Interface swaps in a minibinder against a Porphyromonas thioesterase

The target is a thioesterase from Porphyromonas.

Target sequence: MAPKSYLYISPTLIVRDYECDIQGVVNHANYLHYMEHARHQFLRIIGDSFSSKHGEGFDMFVTHAELDYHRSLRSDDTFVIGVTIDRKGPLLVVDEDVIRESDGVVVCSGRVHVAGVQDGRLTRGEYFDILMDYCDKHLKPLPFPCPSH

Starting minibinder: MKKEYRVTYEGKTYEAYFVQILPMENGTIYVSVFYTENGISMSFPVTFKDLTEEELSEVIKIEKL

Structure prediction before any mutation:
């Protein structure tokens, strides 16, 4: 099976005790926090390449989120988040896989839809078109290798 | 585990299993080094700005093993 490739792989994160529920596993809601963290870092990294327009009335909002939970993470597990992007009409679609580093298993698969708003009005995704073009020209998707293999 | 790279940065040498390099248009290069220490996976991101390729190789050395 060919490994999935990502435009961005977050630096290593470590599960903290307070992120876990009484069963000793990461509470399902915290996966959204991990995913948002990686998404924001990726967009900030590449967004600085375009000169910021955020102070000029442009905002982005998540309008939809889907998560599939496959395995658990426990305190002191390390993980990364692999990020890919695509378009759906006026929206940006961001896939975010939470990958346990010890065995390379995708423990949670996430997908969010992001809408752009400019000066209070929904856009047709013009900024996302620019973003996609930049990524297509300058970034090469890479699989995340398992460190234990 | 497999160590794919030897990375030297700030006088330290790391046995890395993955290195991610993202070029940015503003002259910034984002590098993330993934390595293992005592069985624990670790990584550090670092950015470099306004460096030539020669200057970059002087501040971070990445050797594929």
């Amino acid at each position: 099976m060919a490994p999935k490739s990502y435009l961005y792989i977050s630096p290593t994160l470590i599960v903290r005790d307070y992120e876990c529920d009484i069963q000793g596993v990461v509470n399902h809601a915290n996966y959204l926090h991990y995913m948002e963290h990686a998404r924001h870092q990726f967009l900030r990294i590449i967004g600085d390449s375009f000169s910021s327009k955020h102070g000029e009335g442009f905002d982005m909002f998540v309008t939809h989120a889907e998560l599939d939970y496959h395995r658990s993470l426990r305190s002191d597990d390390t993980f990364v988040i692999g990020v890919t992007i695509d378009r759906k009409g006026p929206l940006l679609v961001v896939d975010e896989d939470v990958i346990r580093e010890s065995d390379g298993v995708v423990v949670c698969s996430g997908r969010v839809h992001v809408a752009g708003v400019q000066d209070g009005r929904l856009t047709r995704g013009e900024y996302f078109d620019i973003l996609m073009d930049y990524c297509d020209k300058h970034l090469k998707p890479l699989p995340f290798p398992c460190p234990s293999h | 585990m497999k160590k794919e790279y030897r990375v030297t940065y700030e006088g330290k040498t790391y046995e890395a299993y993955f290195v991610q390099i993202l070029p940015m248009e503003n002259g910034t290069i984002y590098v993330s080094v993934f390595y293992t220490e005592n069985g624990i996976s670790m990584s550090f991101p670092v950015t470099f700005k306004d460096l030539t390729e020669e200057e970059l190789s002087e501040v971070i050395k990445i050797e594929k093993l």

Every structure and outcome here reflects a computational prediction of the interface, and none comes from a lab measurement.

1. The first candidate is Q20V. Binder Q20, on strand 2, rests against target I9 and hydrogen bonds to its backbone. The swap is predicted to destabilize the complex, so the starting design remains the running best. The variant has no reliable placement on the target from which to read contacts. Valine is shorter and has no amide, so losing the side-chain hydrogen bond is a likely cause.

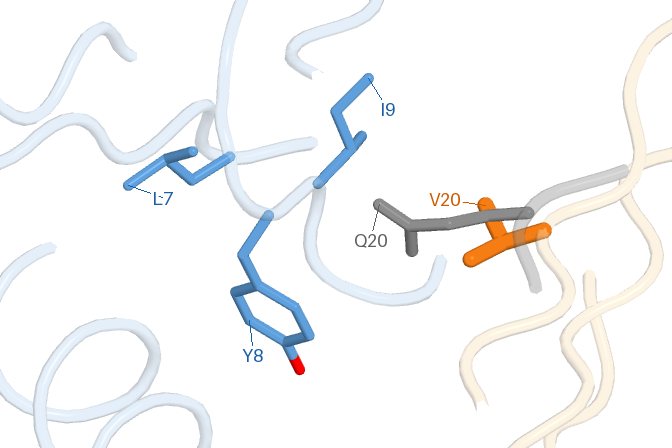
Q20V overlaid on the earlier design's pose near target L7, Y8 and I9, with the old side chain in gray, the new one in orange and target residues in blue. Throughout, dashed lines are the polar contacts of just the one model drawn; the text counts only contacts that most of the models share.

2. F18L changes a strand 2 phenylalanine that contacts target I9, F144 and P145. This is expected to enhance affinity, and L18 is carried forward. The leucine touches only target F144 in this model, while binder Q20 gains target L142. Binder K2 and F34 lose target H149 and P11, respectively. The contacts alone don't explain the gain, though a smaller, flexible hydrophobe may let the strand settle more comfortably.

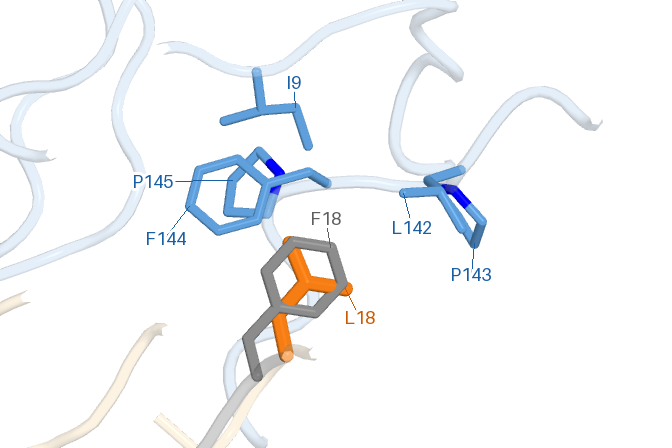
F18L with target I9, L142, P143, F144 and P145.

3. Farther along strand 2, M24L replaces a methionine lying against target I45. The swap is predicted to be advantageous and joins F18L in the running best. Leucine keeps the I45 contact, binder N26 now reaches target S49, and binder L22 loses target Y8. With fewer rotatable bonds than methionine, leucine may cover the same hydrophobic spot while giving up less freedom.

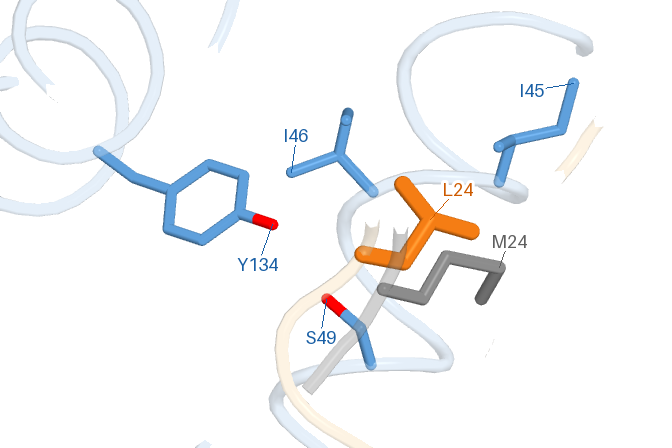
M24L beside target I45, I46, S49 and Y134.

4. S41P puts proline on strand 4, where the serine touches target E101. The candidate is expected to reduce affinity and is set aside. P41 still touches E101, so the contacts offer no explanation. Proline removes a hydroxyl and a backbone NH and restricts the strand's geometry, any of which might carry a cost in this particular sequence.

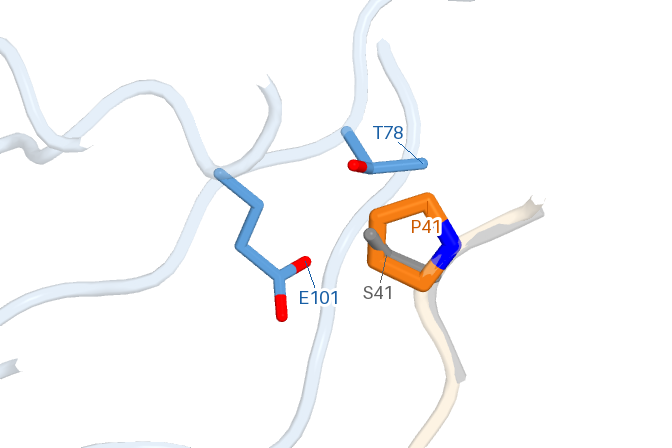
S41P with target T78 and E101.

5. Q20S/F34L alters two strands at once. In the running best, Q20 contacts target Y8, I9 and L142 and bonds to the I9 backbone, while F34 on strand 3 covers target I9, S10 and V80. Together the swaps are predicted to be severely damaging, and neither is kept. The binding pose becomes uncertain. Shrinking both side chains plausibly strips support from around target I9, but their shares of the loss can't be separated.

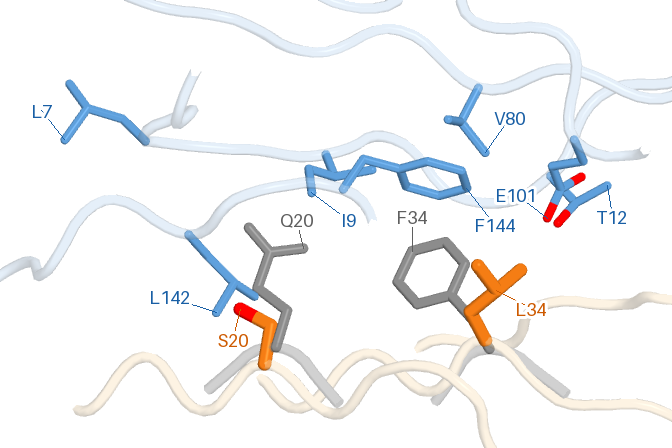
Q20S/F34L superimposed on the earlier pose, with target L7, I9, T12, V80, E101, L142 and F144.

6. Q20R/S43P changes the same glutamine, with its bond to target I9, along with strand 4's S43, which hydrogen bonds to both the backbone and side chain of target T12. The pair is predicted to destabilize the complex greatly and is dropped. No dependable bound arrangement emerges. Arginine's side chain cannot accept a hydrogen bond as glutamine's can, and proline has neither serine's hydroxyl nor its NH, so either polar attachment, or both, may fail.

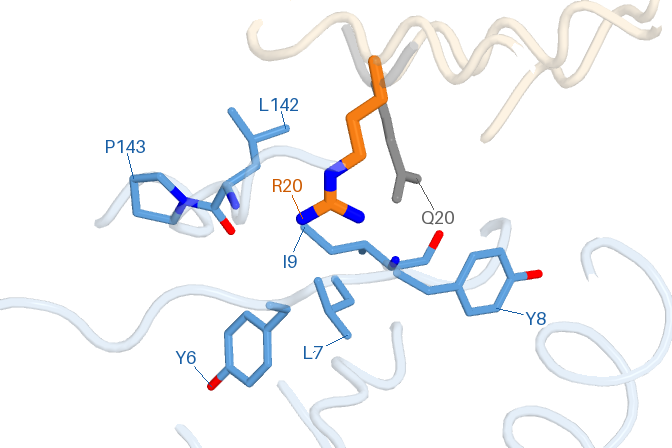
Q20R laid onto the earlier pose, among target Y6, L7, Y8, I9, L142 and P143.

7. E25F sits in the loop after strand 2. The glutamate lies against target S49, F50 and Y134, and its backbone hydrogen bonds to Y134. Phenylalanine is predicted to be tolerated, with no real gain, so the running best keeps E25. F25 retains those contacts and adds a bond from its backbone to target S49. The negative charge therefore seems dispensable, and a ring appears to offer little extra.

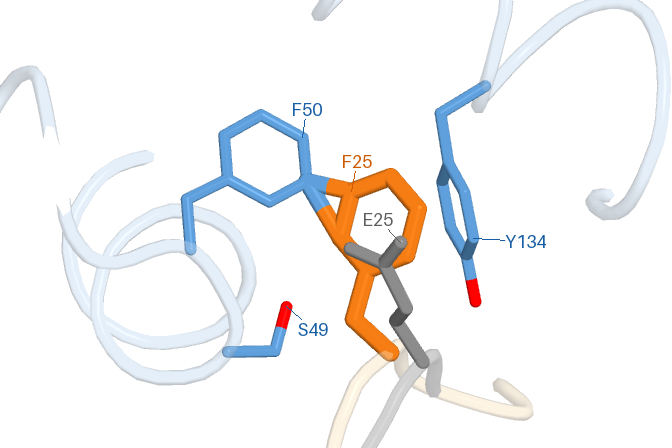
E25F against target S49, F50 and Y134.

8. Q20W puts tryptophan in place of the glutamine that sits among target Y8, I9 and L142 and bonds to the I9 backbone. It is expected to reduce affinity sharply and is not adopted. The model can no longer position the binder with confidence. An indole is probably too bulky here and cannot reproduce the amide's hydrogen bonding. Together with Q20V, this suggests that hydrophobic surface is a poor substitute for pairing with the target's backbone.

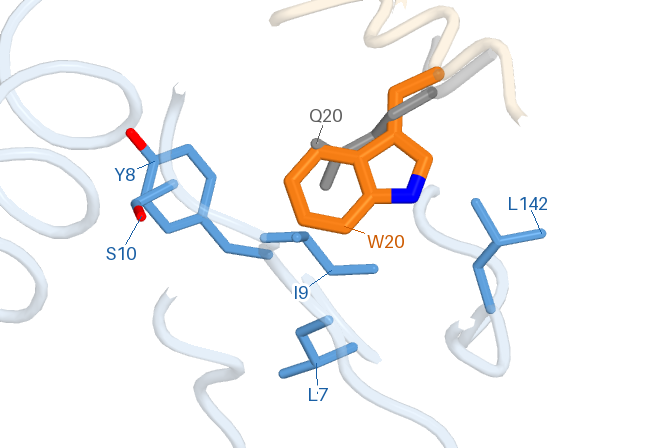
Q20W overlaid on the earlier pose, with target L7, Y8, I9, S10 and L142.

9. L22Y changes the strand 2 leucine that meets target L139. The swap is predicted to be highly damaging, and L22 stays. Tyrosine still touches L139 and adds a hydrogen bond to the backbone of target L7, while binder E25 touches and bonds to target H138. However, the bond from the binder's P23 backbone to target Y134 disappears, and binder Q20 and E25 lose target Y8 and S49, respectively. The larger ring likely displaces its neighbors, at a cost the new bonds don't repay.

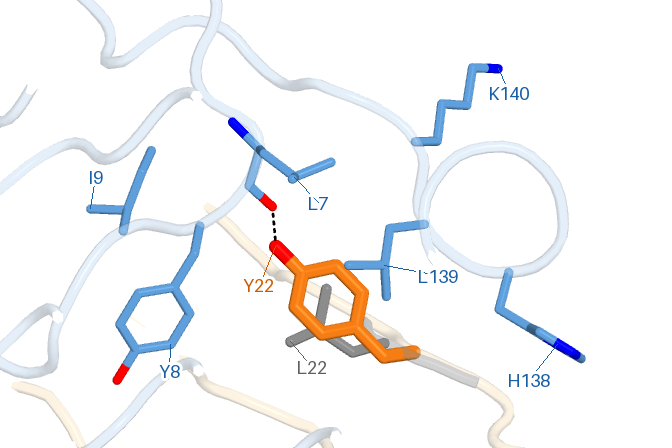
L22Y with target L7, Y8, I9, H138, L139 and K140.

10. E25Y returns to the loop glutamate, which contacts target S49, F50 and Y134 and bonds to Y134 through its backbone. Affinity is expected to stay about the same, and the running best is unchanged. Tyrosine touches the same residues without the backbone bond, and binder L18 loses a contact it has with target L142 in the running best. As with phenylalanine, the loop seems to have room for a ring without benefiting from it.

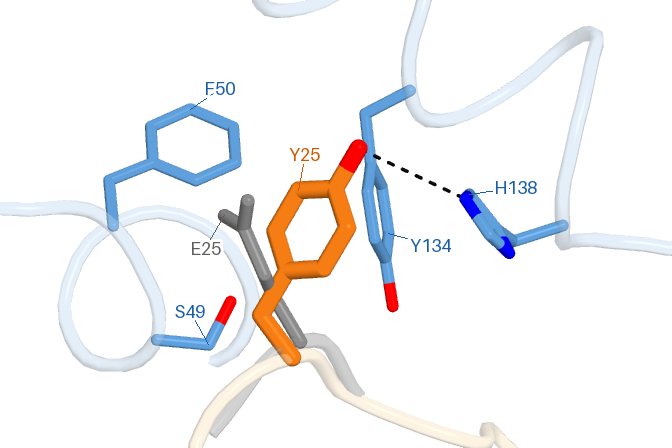
E25Y near target S49, F50, Y134 and H138.

11. E25P/M42K combines another swap of that glutamate, beside target S49, F50 and Y134, with one on strand 4, where M42 only grazes target T12. This candidate is predicted to stabilize the complex and becomes the running best. P25 keeps the loop's packing but lacks the backbone bond to Y134, and K42 remains at the fringe of T12. Binder P23 gains target L139, while binder Q20 stops packing against target I9. Proline may hold the loop in its bound shape, and the more positive net charge may help, but neither swap is tested alone.

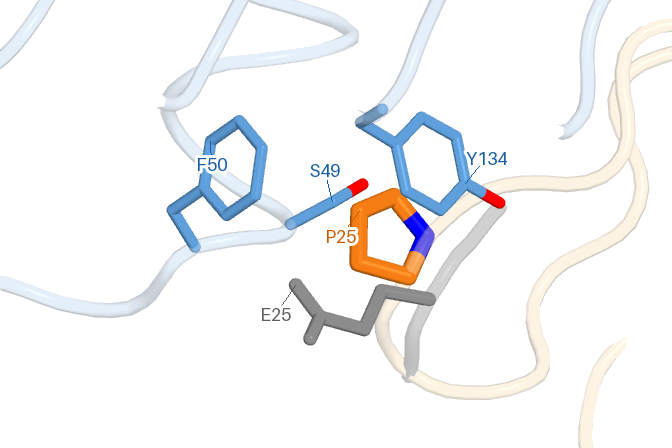
E25P alongside target S49, F50 and Y134.

12. L22T/L24T replaces two strand 2 leucines. L22 contacts target L139, and L24 contacts target I45 while its backbone bonds to target Y134. The threonines are expected to reduce affinity substantially, so both leucines remain. Those interactions all persist, and binder Q20 regains its packing with target I9, but binder Y30 and P45 lose target Y8 and P11, respectively. Short, polar threonine probably covers hydrophobic partners less well, though either position could account for most of the loss.

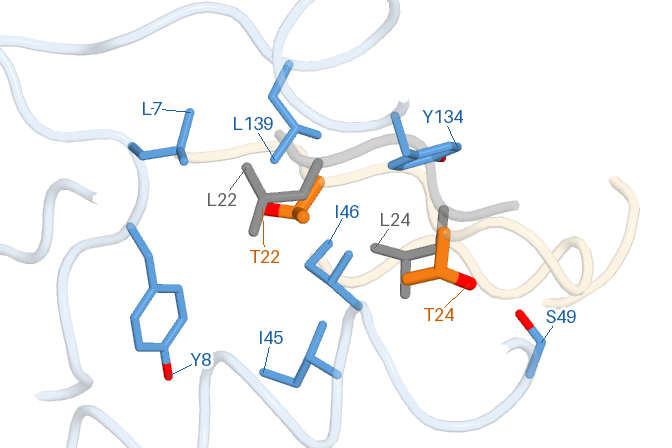
L22T/L24T with target L7, Y8, I45, I46, S49, Y134 and L139.

13. In Y17E/K42M, the outgoing strand 2 tyrosine hydrogen bonds to target E101 and leans on target F144, while the lysine hardly reaches target T12. The combination is predicted to destabilize the complex strongly and is discarded. E17 loses both partners and merely brushes target C146, and M42 stays marginal. Binder E4 picks up target C146, and binder L18 loses target P145. Removing the ring and placing an acid near target E101 is a plausible cause, although the reversal at 42 may contribute.

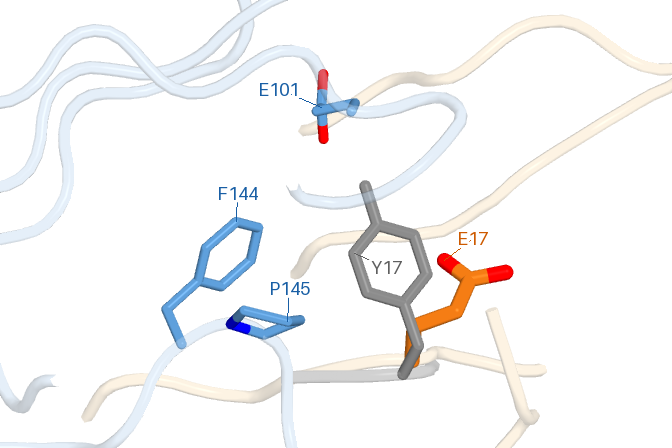
Y17E with target E101, F144 and P145.

14. S41P now comes on a running best that includes E25P/M42K, with the serine again next to target E101. Here it is predicted to be tolerated, without an advantage, and S41 is retained. Proline keeps the E101 contact, while binder M1 loses target F144 and P145. The contacts don't explain the difference from candidate 4, which suggests that proline's cost depends on the surrounding sequence.

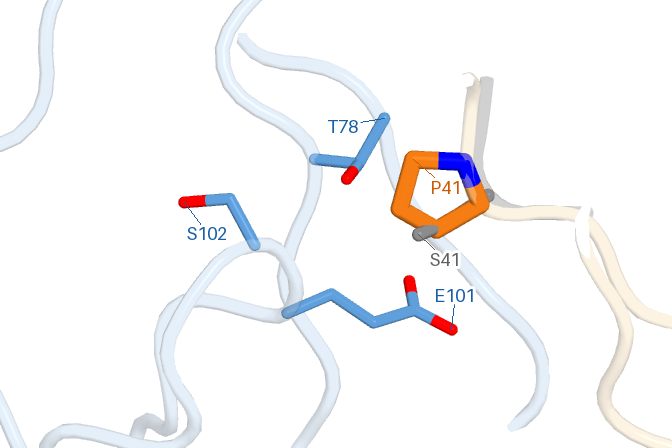
S41P near target T78, E101 and S102.

15. L22A trims the leucine facing target L139 to a methyl group. This is predicted to be very damaging, and the running best stands. Alanine scarcely reaches L139, and binder P23 loses its own contact with that residue. The likely problem is an underfilled hydrophobic site. Since tyrosine also does poorly, position 22 appears to need something close to leucine in size and shape.

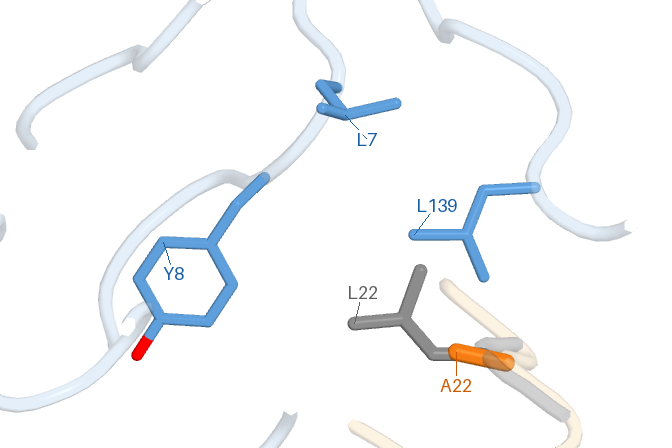
L22A beside target L7, Y8 and L139.

16. V19P/L24F makes two swaps on strand 2. V19 has only a glancing contact with target L142, whereas L24 sits on target I45 and bonds through its backbone to target Y134. The candidate is expected to reduce affinity greatly and goes no further. Its pose is too uncertain to interpret. Proline could distort the strand right beside binder Q20, or phenylalanine could crowd target I45, and this pair cannot distinguish the two.

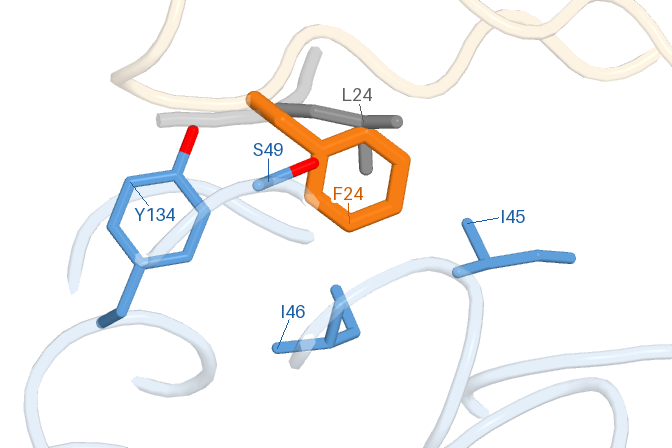
L24F superimposed on the earlier pose, with target I45, I46, S49 and Y134.

17. N26D turns a loop amide touching target S49 into an acid. The swap is predicted to be essentially neutral, so N26 stays. Aspartate makes the same contact, probably because it is similar in shape and this spot is fairly indifferent to charge.

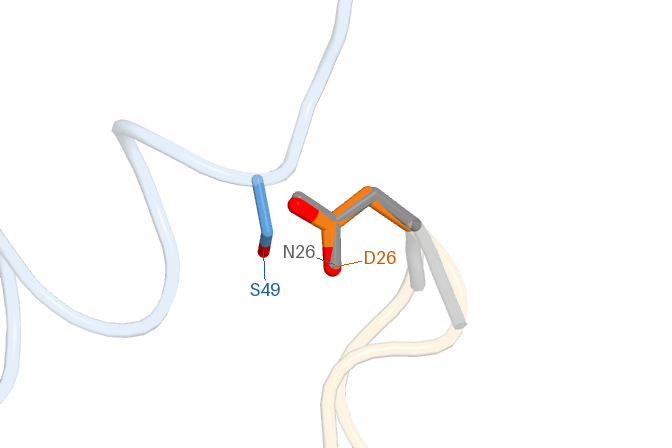
N26D next to target S49.

18. L18V/K42E changes the strand 2 leucine nestled against target L142, F144 and P145, plus the strand 4 lysine that skims target T12. These swaps are predicted to destabilize the complex severely, and neither is carried forward. V18 keeps L142 and F144 but loses P145, and E42 is as peripheral as the lysine. Valine may be too short to span the patch, and the charge reversal may add a separate penalty.

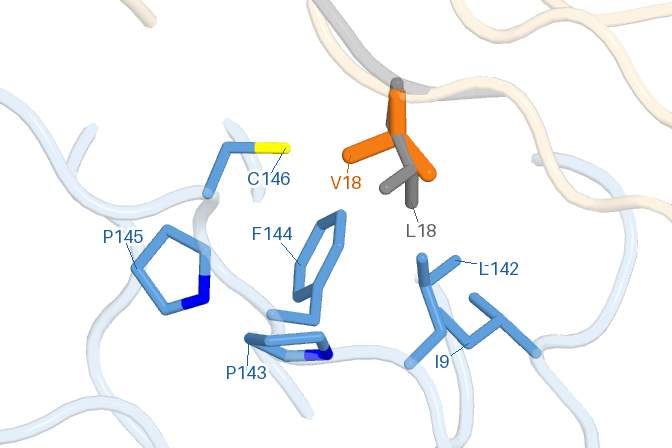
L18V among target I9, L142, P143, F144, P145 and C146.

The best design overall is candidate 11, which carries F18L/M24L/E25P/M42K and is predicted to form a far more stable complex than the starting design, with a confidently modelled interface.

Final sequence: MKKEYRVTYEGKTYEAYLVQILPLPNGTIYVSVFYTENGISKSFPVTFKDLTEEELSEVIKIEKL

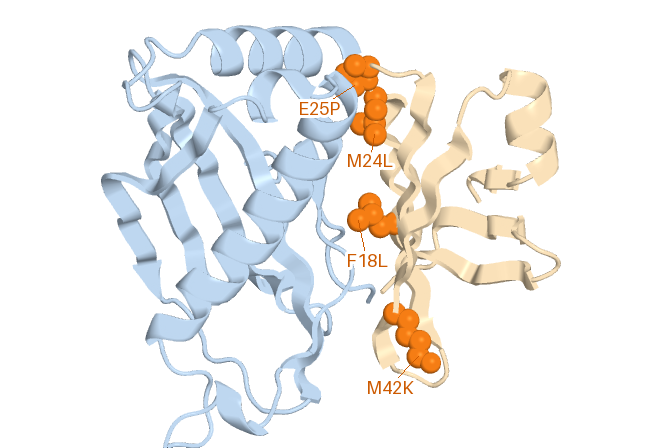
The whole final complex, with the target in pale blue, the binder in pale orange and side chains that differ from the start as orange spheres.

For this target, the predictions favor a binder whose strand 2 combines precise hydrogen bonding with medium-sized hydrophobic side chains. Binder Q20 bonds to the backbone of target L7 and I9 in the final model, and every candidate that replaces it loses a reliable pose. Leucine is the preferred residue among those tried at binder position 18 (against target L142, F144 and P145), 22 (against target L139) and 24 (against target I45). Binder Y17 offers a ring to target F144 and a hydrogen bond to target E101, while the backbones of binder P23 and L24 bond to target Y134.

On the neighboring strands, binder Y30 covers target Y8 and I45, binder F34 covers target I9, S10 and V80, and binder S43 bonds to target T12. The predictions support keeping aromatics at 17 and 34 and a small hydroxyl at 43, although that evidence comes from paired swaps. Binder loop positions 25 and 26 are more forgiving, and P25 with K42 is favored as a pair.

The predictions argue against replacing the amide at 20 or making 22 much larger or smaller. Paired swaps also caution against threonines at 22 and 24, valine at 18, phenylalanine at 24 and acids at 17 or 42. New prolines in the strands are best avoided, since candidates carrying them range from neutral to severely damaging in the models.